# Mutating a minibinder against PhoU

The target is the bacterial phosphate uptake regulator PhoU.

Target sequence: MAVDLRVIIAVLKINNDLERIGDLAVAIAERAASLSTVREISLPFDFGRMSGRVQEMLRKSLDALVQWNIGLANDVCSLDDEVDEENRAMYRNVREAILQHPDHSEQLLGGLSVSRYLERIADHATNIAEDVIYLISGSIVRHSMYEDDKFRPVELSEIN

Starting binder: RRRRRRRDEDDEEEEEEDDEELDEFLDLFADLAEKLENPNPGNPELAKELLEKFGFSKEILRKLGRRIFRREQRRIKRKLRR

Computed backbone of the complex, before any changes:
Amino acid sequence: MAVDLRVIIAVLKINNDLERIGDLAVAIAERAASLSTVREISLPFDFGRMSGRVQEMLRKSLDALVQWNIGLANDVCSLDDEVDEENRAMYRNVREAILQHPDHSEQLLGGLSVSRYLERIADHATNIAEDVIYLISGSIVRHSMYEDDKFRPVELSEIN
Amino acid sequence: RRRRRRRDEDDEEEEEEDDEELDEFLDLFADLAEKLENPNPGNPELAKELLEKFGFSKEILRKLGRRIFRREQRRIKRKLRR
């Protein structure tokens, strides 16, 4: 009972994370479309690197679920830790750039919005990875209990 | 048995479809990132194309989530039969 409920709850949470990731991807596309209507400037963002990291995290988080691979899930959490300081530095750099070039503020704030949406997708991938860790860790404990005859629980089929 | 083999084949087929859908989403996402690095100002057709493509990405991820949910439900049911 408790393990089955934990699995159902985790899968529902993962599906909610996927829905939010889809919403954020649309928000990024909306911001990209808005940026295409204003004067182009050189933006202080490495969107290729940011996007590549997000893609790696999302792939690994879902692969960890499919494969029940805690190592992949832990990799996702480690990648998230690396992103946080870069994001703080980027925010400071954008603020400084706006102060130096106020006429670029629309483009700079637009790029910052994309960057924040990418960070939120990474956060959702980390949530998925954490749910996978929760599932696997609980499965290991339950499996150990079943292998110890003292702790064999009554199965649901026996109750019904 | 033949019915049991078909159920196993259905699970394997769904896992392959999940990989394909995730690959499709990630390809769209990589395309978005490339366009952000090389913007083409004043191209409203590009903006429309991006918004249409990413409307598909939400449906792709919803479909993936529904398949994951159904797969885990079947796994739970198989465990309960034991």
């Amino acid at each position: 009972m408790a393990v089955d409920l934990r699995v159902i709850i985790a899968v529902l949470k993962i599906n909610n994370d996927l829905e939010r990731i889809g919403d954020l991807a649309v928000a990024i596309a909306e911001r990209a479309a808005s940026l295409s209507t204003v004067r182009e400037i050189s933006l202080p963002f490495d969107f290729g690197r940011m996007s590549g990291r997000v893609q790696e995290m999302l792939r690994k988080s879902l692969d960890a679920l499919v494969q029940w691979n805690i190592g992949l899930a832990n990799d996702v959490c480690s990648l998230d830790d690396e992103v946080d300081e870069e994001n703080r530095a980027m925010y400071r750099n954008v603020r400084e750039a706006i102060l130096q070039h106020p006429d670029h503020s629309e483009q700079l704030l637009g790029g910052l919005s994309v960057s924040r949406y990418l960070e939120r997708i990474a956060d959702h991938a980390t949530n998925i990875a954490e749910d996978v860790i929760y599932l696997i860790s609980g499965s290991i404990v339950r499996h150990s209990m079943y292998e110890d005859d003292k702790f064999r629980p009554v199965e649901l089929s026996e109750i019904n | 048995r033949r019915r049991r083999r078909r159920r196993d084949e259905d699970d394997e087929e769904e896992e392959e479809e999940d990989d394909e859908e995730l690959d499709e989403f990630l390809d769209l996402f990589a395309d978005l990132a490339e366009k952000l690095e090389n913007p083409n100002p004043g191209n409203p057709e590009l903006a429309k194309e991006l918004l249409e493509k990413f409307g598909f990405s939400k449906e792709i991820l919803r479909k993936l989530g529904r398949r994951i949910f159904r797969r885990e439900q079947r796994r739970i049911k198989r465990k309960l039969r034991r």

All structures and outcomes here are computed predictions, untested by experiment.

## Leu32 to Tyr

The starting binder, our first reference, has no reliable pose, so its Leu32 has no assignable contacts. With Tyr there, predicted affinity falls. The mutant's placement is also uncertain, leaving the loss unexplained.

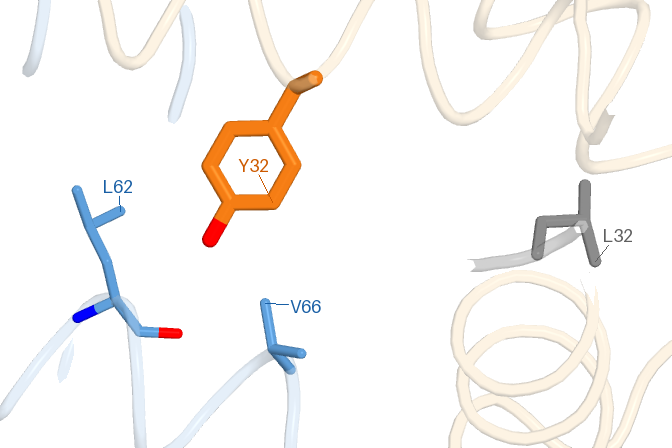
Leu32 to Tyr near target Leu62 and Val66, with the old binder overlaid on the new pose (old side chain gray, new orange, target residues blue). These views use one predicted model apiece and draw its polar contacts as dashes; the description keeps to bonds found in a majority of the models.

## Lys79 to Asn

Binder Lys79 likewise has no known partner. Asn is predicted to be harmless, but the pose remains unresolved and the reference stays.

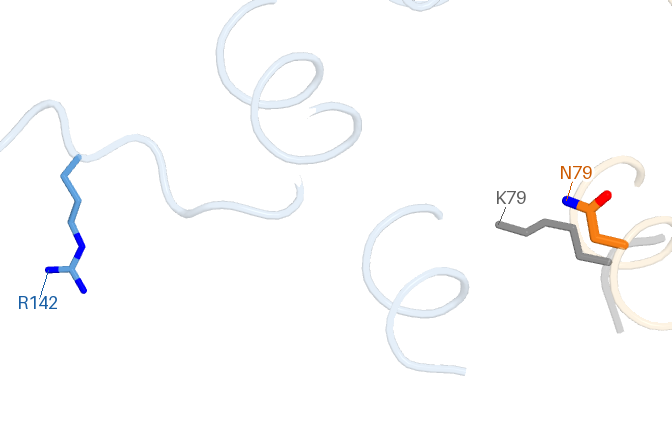
Lys79 to Asn, with target Arg142.

## Glu37 to Asp

This mutation shortens an acidic binder side chain whose contacts are unknown. Predicted affinity rises, and the mutant becomes the reference. A credible pose emerges, with Asp37 packing on target Phe47 and hydrogen bonding to the backbone of Phe47 and Gly48. The shorter chain may position its carboxylate well enough to outweigh repulsion from nearby target Asp46.

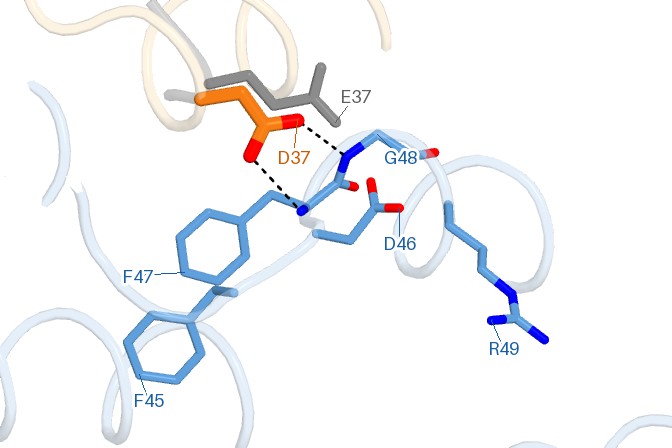
Glu37 to Asp, with target residues Phe45 through Arg49.

## Lys58 to Tyr

Binder Lys58 lies against target Gly22 and Val26 and forms a salt bridge with Asp23. Tyr is predicted to impair binding severely, and we keep Lys. No dependable pose survives, probably because a rigid, neutral ring cannot replace the charge pair.

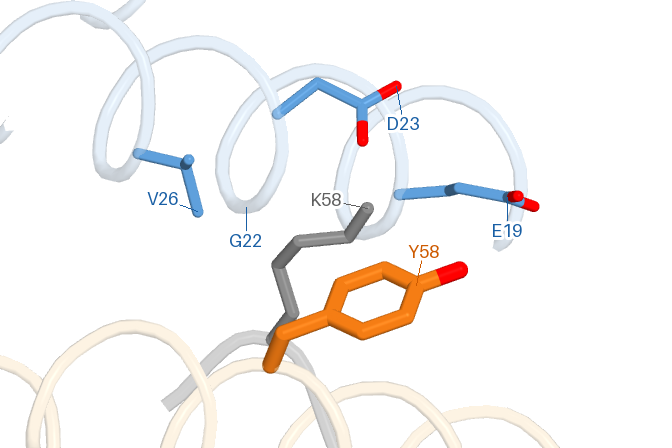
Lys58 to Tyr, overlaid on the earlier pose, with target Glu19, Gly22, Asp23 and Val26.

## Asp19 to Tyr

Binder Asp19 sits close to another negative charge, target Asp63. With Tyr, predicted affinity rises sharply, giving a new reference. The ring packs on target Leu62, Asp63 and Val66, and the residue hydrogen bonds to Asp63. It likely both removes repulsion and covers a hydrophobic patch.

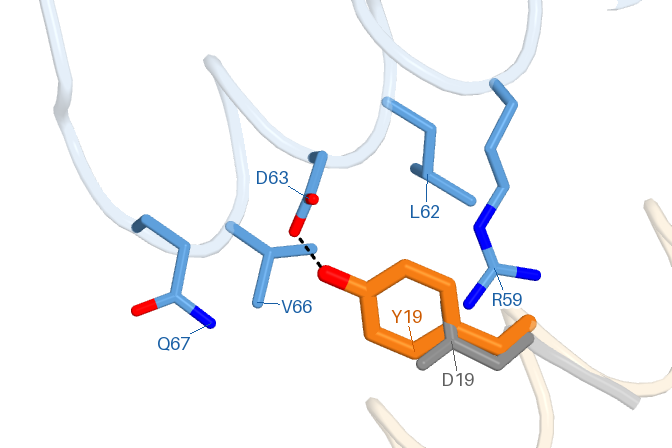
Asp19 to Tyr, with target Arg59, Leu62, Asp63 and Val66.

## Leu36 to Phe, Leu46 to Ser and Leu61 to Val

Binder Leu36 packs on target Ala32, Leu35 and Phe47 and makes a backbone hydrogen bond to Arg39. Binder Leu61 touches target Ile21, while Leu46 has no stable partner. The mutant is far inferior by the score and is dropped. Its pose is unreliable; crowding at 36 or lost hydrophobic packing at 46 or 61 could be responsible.

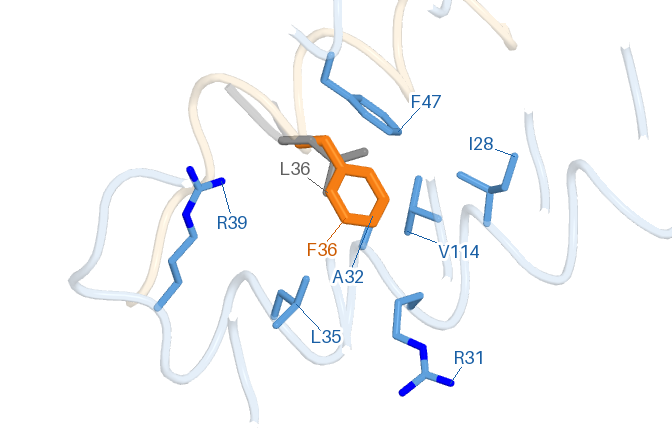
Leu36 to Phe, with target Ala32, Leu35, Arg39 and Phe47.

## Lys77 to Arg

Binder Lys77 makes no lasting contact with PhoU. Predicted affinity holds level with Arg, so Lys stays. Arg also finds no partner, and although binder Leu36 and Pro39 lose contacts with target Arg39, these seem dispensable.

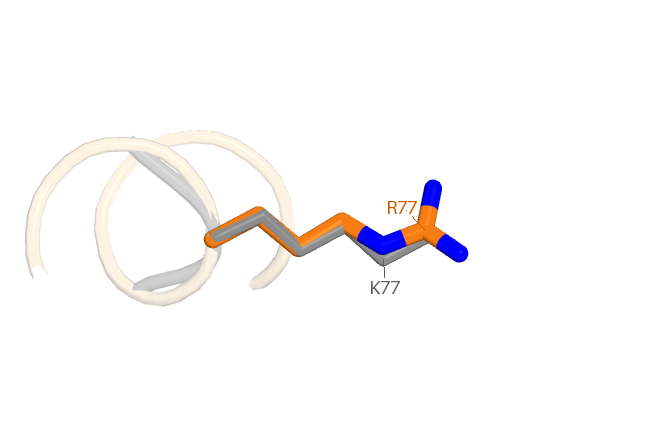
Lys77 to Arg, with no target residue close enough to draw.

## Glu15 to Ile, Lys35 to Tyr and Pro41 to Gly

Binder Glu15 rests on target Val66, Lys35 makes a backbone hydrogen bond to target Ser36, and Pro41 touches target Glu40. The combination is predicted to be harmless but is not adopted. Ile15 still meets Val66, Tyr35 packs on target Ala32, and Gly41 grazes target Arg39. Binder Phe29 loses target Ile28, so small gains and losses may cancel.

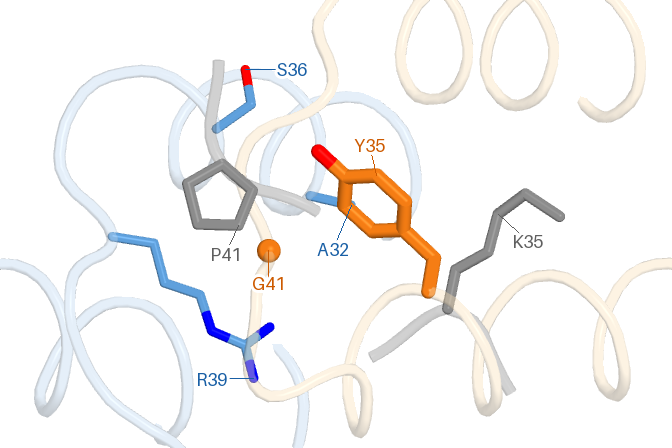
Pro41 to Gly and Lys35 to Tyr, with the old binder overlaid on the new pose beside target Ala32, Ser36 and Arg39.

## Pro44 to Leu

Binder Pro44, early in the second helix, has no consistent target contact. Predicted affinity falls steeply with Leu, and the mutant is set aside. It has no trustworthy pose. Contacts offer no explanation, though proline may help shape the helix's start in this particular sequence.

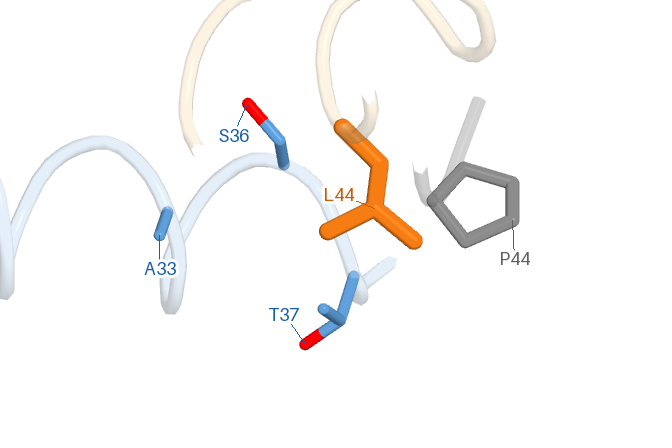
Pro44 to Leu, with target Ala33, Ser36 and Thr37.

## Phe29 to Leu, Pro41 to Arg and Phe54 to Met

Binder Phe29 packs on target Ala25, Ile28, Val54, Gln55, Leu118 and Ile121. Binder Pro41 touches target Glu40, and Phe54 lies on target Ala25 and Ala29. Together the mutations are predicted to improve binding, and all enter the reference.

Leu29 makes only light contacts, while Met54 adds target Val26. Arg41 hydrogen bonds to target Glu40 through backbone and to the backbone of Ile41, and packs on Leu43. Slimmer side chains may let the helices settle while Arg secures the target loop, but the contributions cannot be separated.

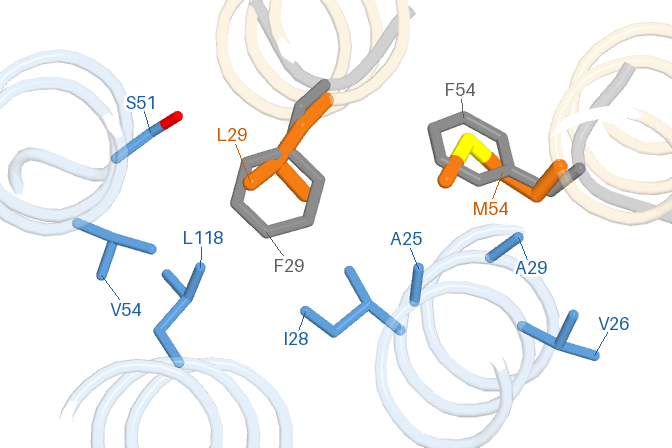
Phe29 to Leu and Phe54 to Met, with target Ala25, Val26, Ile28, Ala29, Val54 and Leu118.

## Ala30 to Ser

Binder Ala30 just brushes target Ser51 and Gln55. Ser leaves predicted affinity essentially unchanged and is not kept. It hydrogen bonds to Gln55, but such a bond may only repay the cost of shedding water.

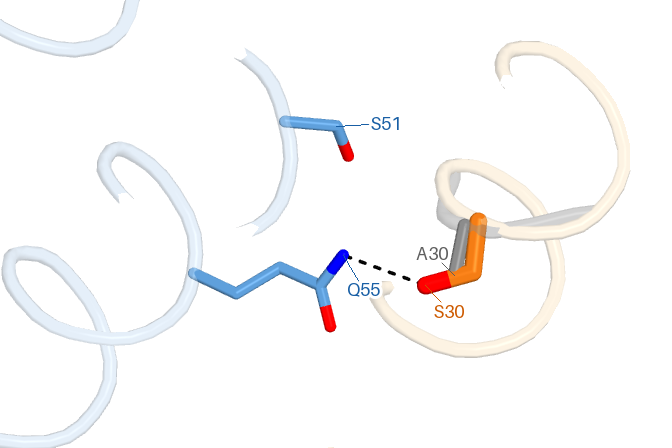
Ala30 to Ser, with target Ser51 and Gln55.

## Arg41 to Ile, Gly65 to Gln and Phe69 to Tyr

Binder Arg41 holds the target's Glu40 to Leu43 stretch, Gly65 makes a backbone hydrogen bond to target Asn15, and Phe69 covers target Ile8, Val11 and Leu12. This set is predicted to be very harmful, and the reference stands.

Ile41 touches only target Ser36, and Tyr69 keeps only Val11. Gln65 adds contacts with target Asn15, Leu18 and Glu19, while binder Tyr19 loses target Leu62. Lost loop bonds and hydrophobic packing may outweigh the gains, though no single mutation can be blamed.

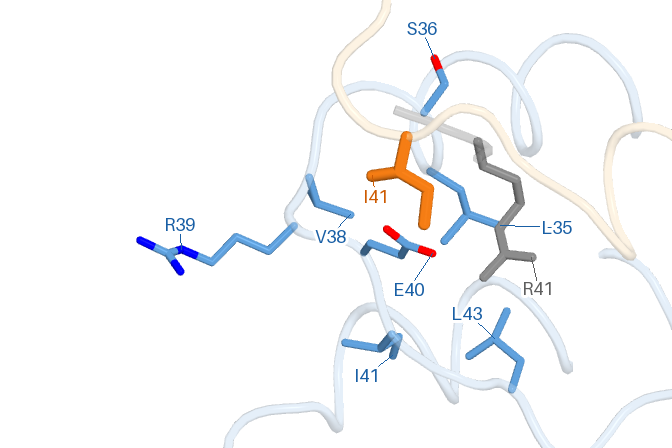
Arg41 to Ile, with target Ser36, Glu40, Ile41 and Leu43.

## Leu51 to Tyr

Binder Leu51 packs on target Ala29, Glu30 and Ala33. The Tyr mutant is about level by the score, so Leu remains. The ring keeps Ala29 and Glu30 but loses Ala33, suggesting that this site accepts extra bulk without rewarding it.

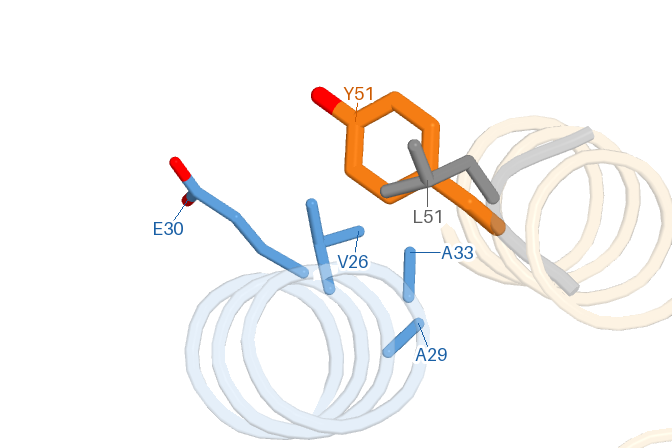
Leu51 to Tyr, with target Val26, Ala29, Glu30 and Ala33.

## Leu26 to Asn, Lys35 to Ile, Pro44 to Leu and Phe69 to Val

Binder Leu26 touches target Gln55 and Leu58, and Phe69 covers target Ile8, Val11 and Leu12. Binder Lys35 and Pro44 have no persistent partners. Predicted affinity rises, and all four mutations join the reference.

Asn26 hydrogen bonds to the backbone of Gln55, Leu44 packs on target Ser36 and Thr37, and Val69 meets Val11, Leu12 and Asn15. Ile35 makes no stable contact. The new contacts may help collectively. Leu44 alone was predicted to be very harmful in an earlier reference, so its effect seems to depend on the surrounding sequence.

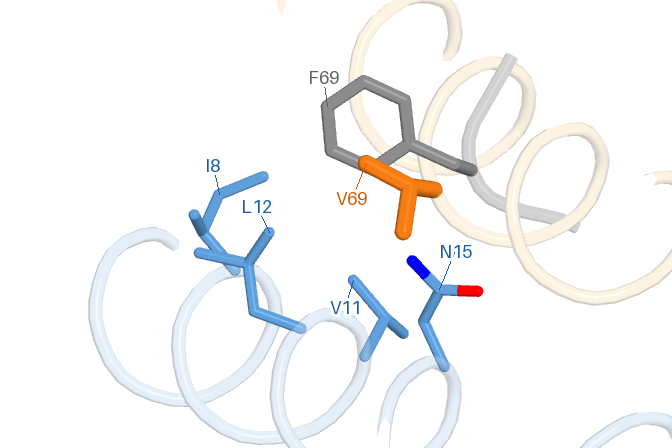
Phe69 to Val, with target Ile8, Val11, Leu12 and Asn15.

## Leu61 to Gln

Binder Leu61 only skims target Leu18, Ile21 and Gly22. Gln is predicted to impair binding greatly and is rejected. It packs on Leu18, but binder Tyr19 loses target Leu62 and Val66. A polar amide in this hydrophobic setting may shift the helices. Val61 also appeared in a poorly scoring mutant, so Leu may matter more than its light contacts suggest.

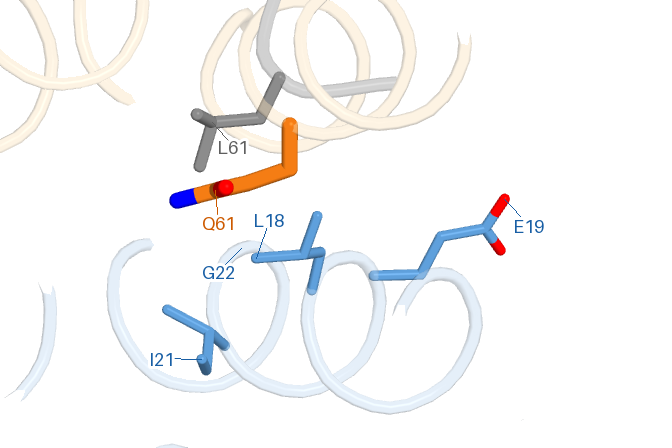
Leu61 to Gln, with target Leu18, Glu19, Ile21 and Gly22.

## The final design

The best design overall is the reference that gained Asn26, Ile35, Leu44 and Val69, retaining Tyr19, Leu29, Asp37, Arg41 and Met54. It is far superior to the start by the score and has a confidently predicted interface.

Final binder: RRRRRRRDEDDEEEEEEDYEELDEFNDLLADLAEILDNPNRGNLELAKELLEKMGFSKEILRKLGRRIVRREQRRIKRKLRR

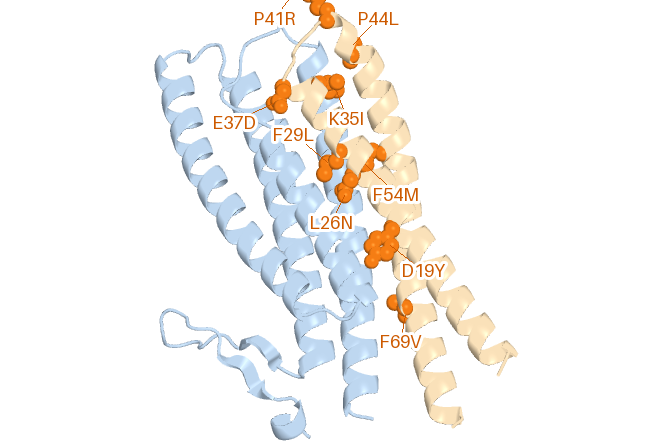
The final complex, with the target pale blue, the binder pale orange and side chains that differ from the start as orange spheres.

## What PhoU wants from a binder

The predictions favor two helices laid along PhoU's helical surface. The clearest gains come from Tyr at binder position 19, covering target Leu62 and Val66 while bonding to Asp63, and Asp at 37, meeting the backbone of target Phe47 and Gly48.

Hydrophobic side chains carry much of the remaining modelled interface: binder Leu22 and Phe25 on target Leu58, Leu36 on Phe47, Met54 on Ala25 and Val26, and Ile68 and Val69 on Val11. Positive binder residues pair with target acids: Lys58 with Asp23, Arg62 with Glu19 and, though Asn was tolerated before a pose emerged, Lys79 with Asp4. Arg41, Asn26 and the smaller residues at 29, 54 and 69 are supported only in combination.

The predictions argue against an acid at binder position 19, an uncharged ring at 58 and a polar replacement for Leu61. They also discourage changing Pro44 to Leu in isolation, and show no reward for extra bulk at 51 or an added hydrogen bond at 30.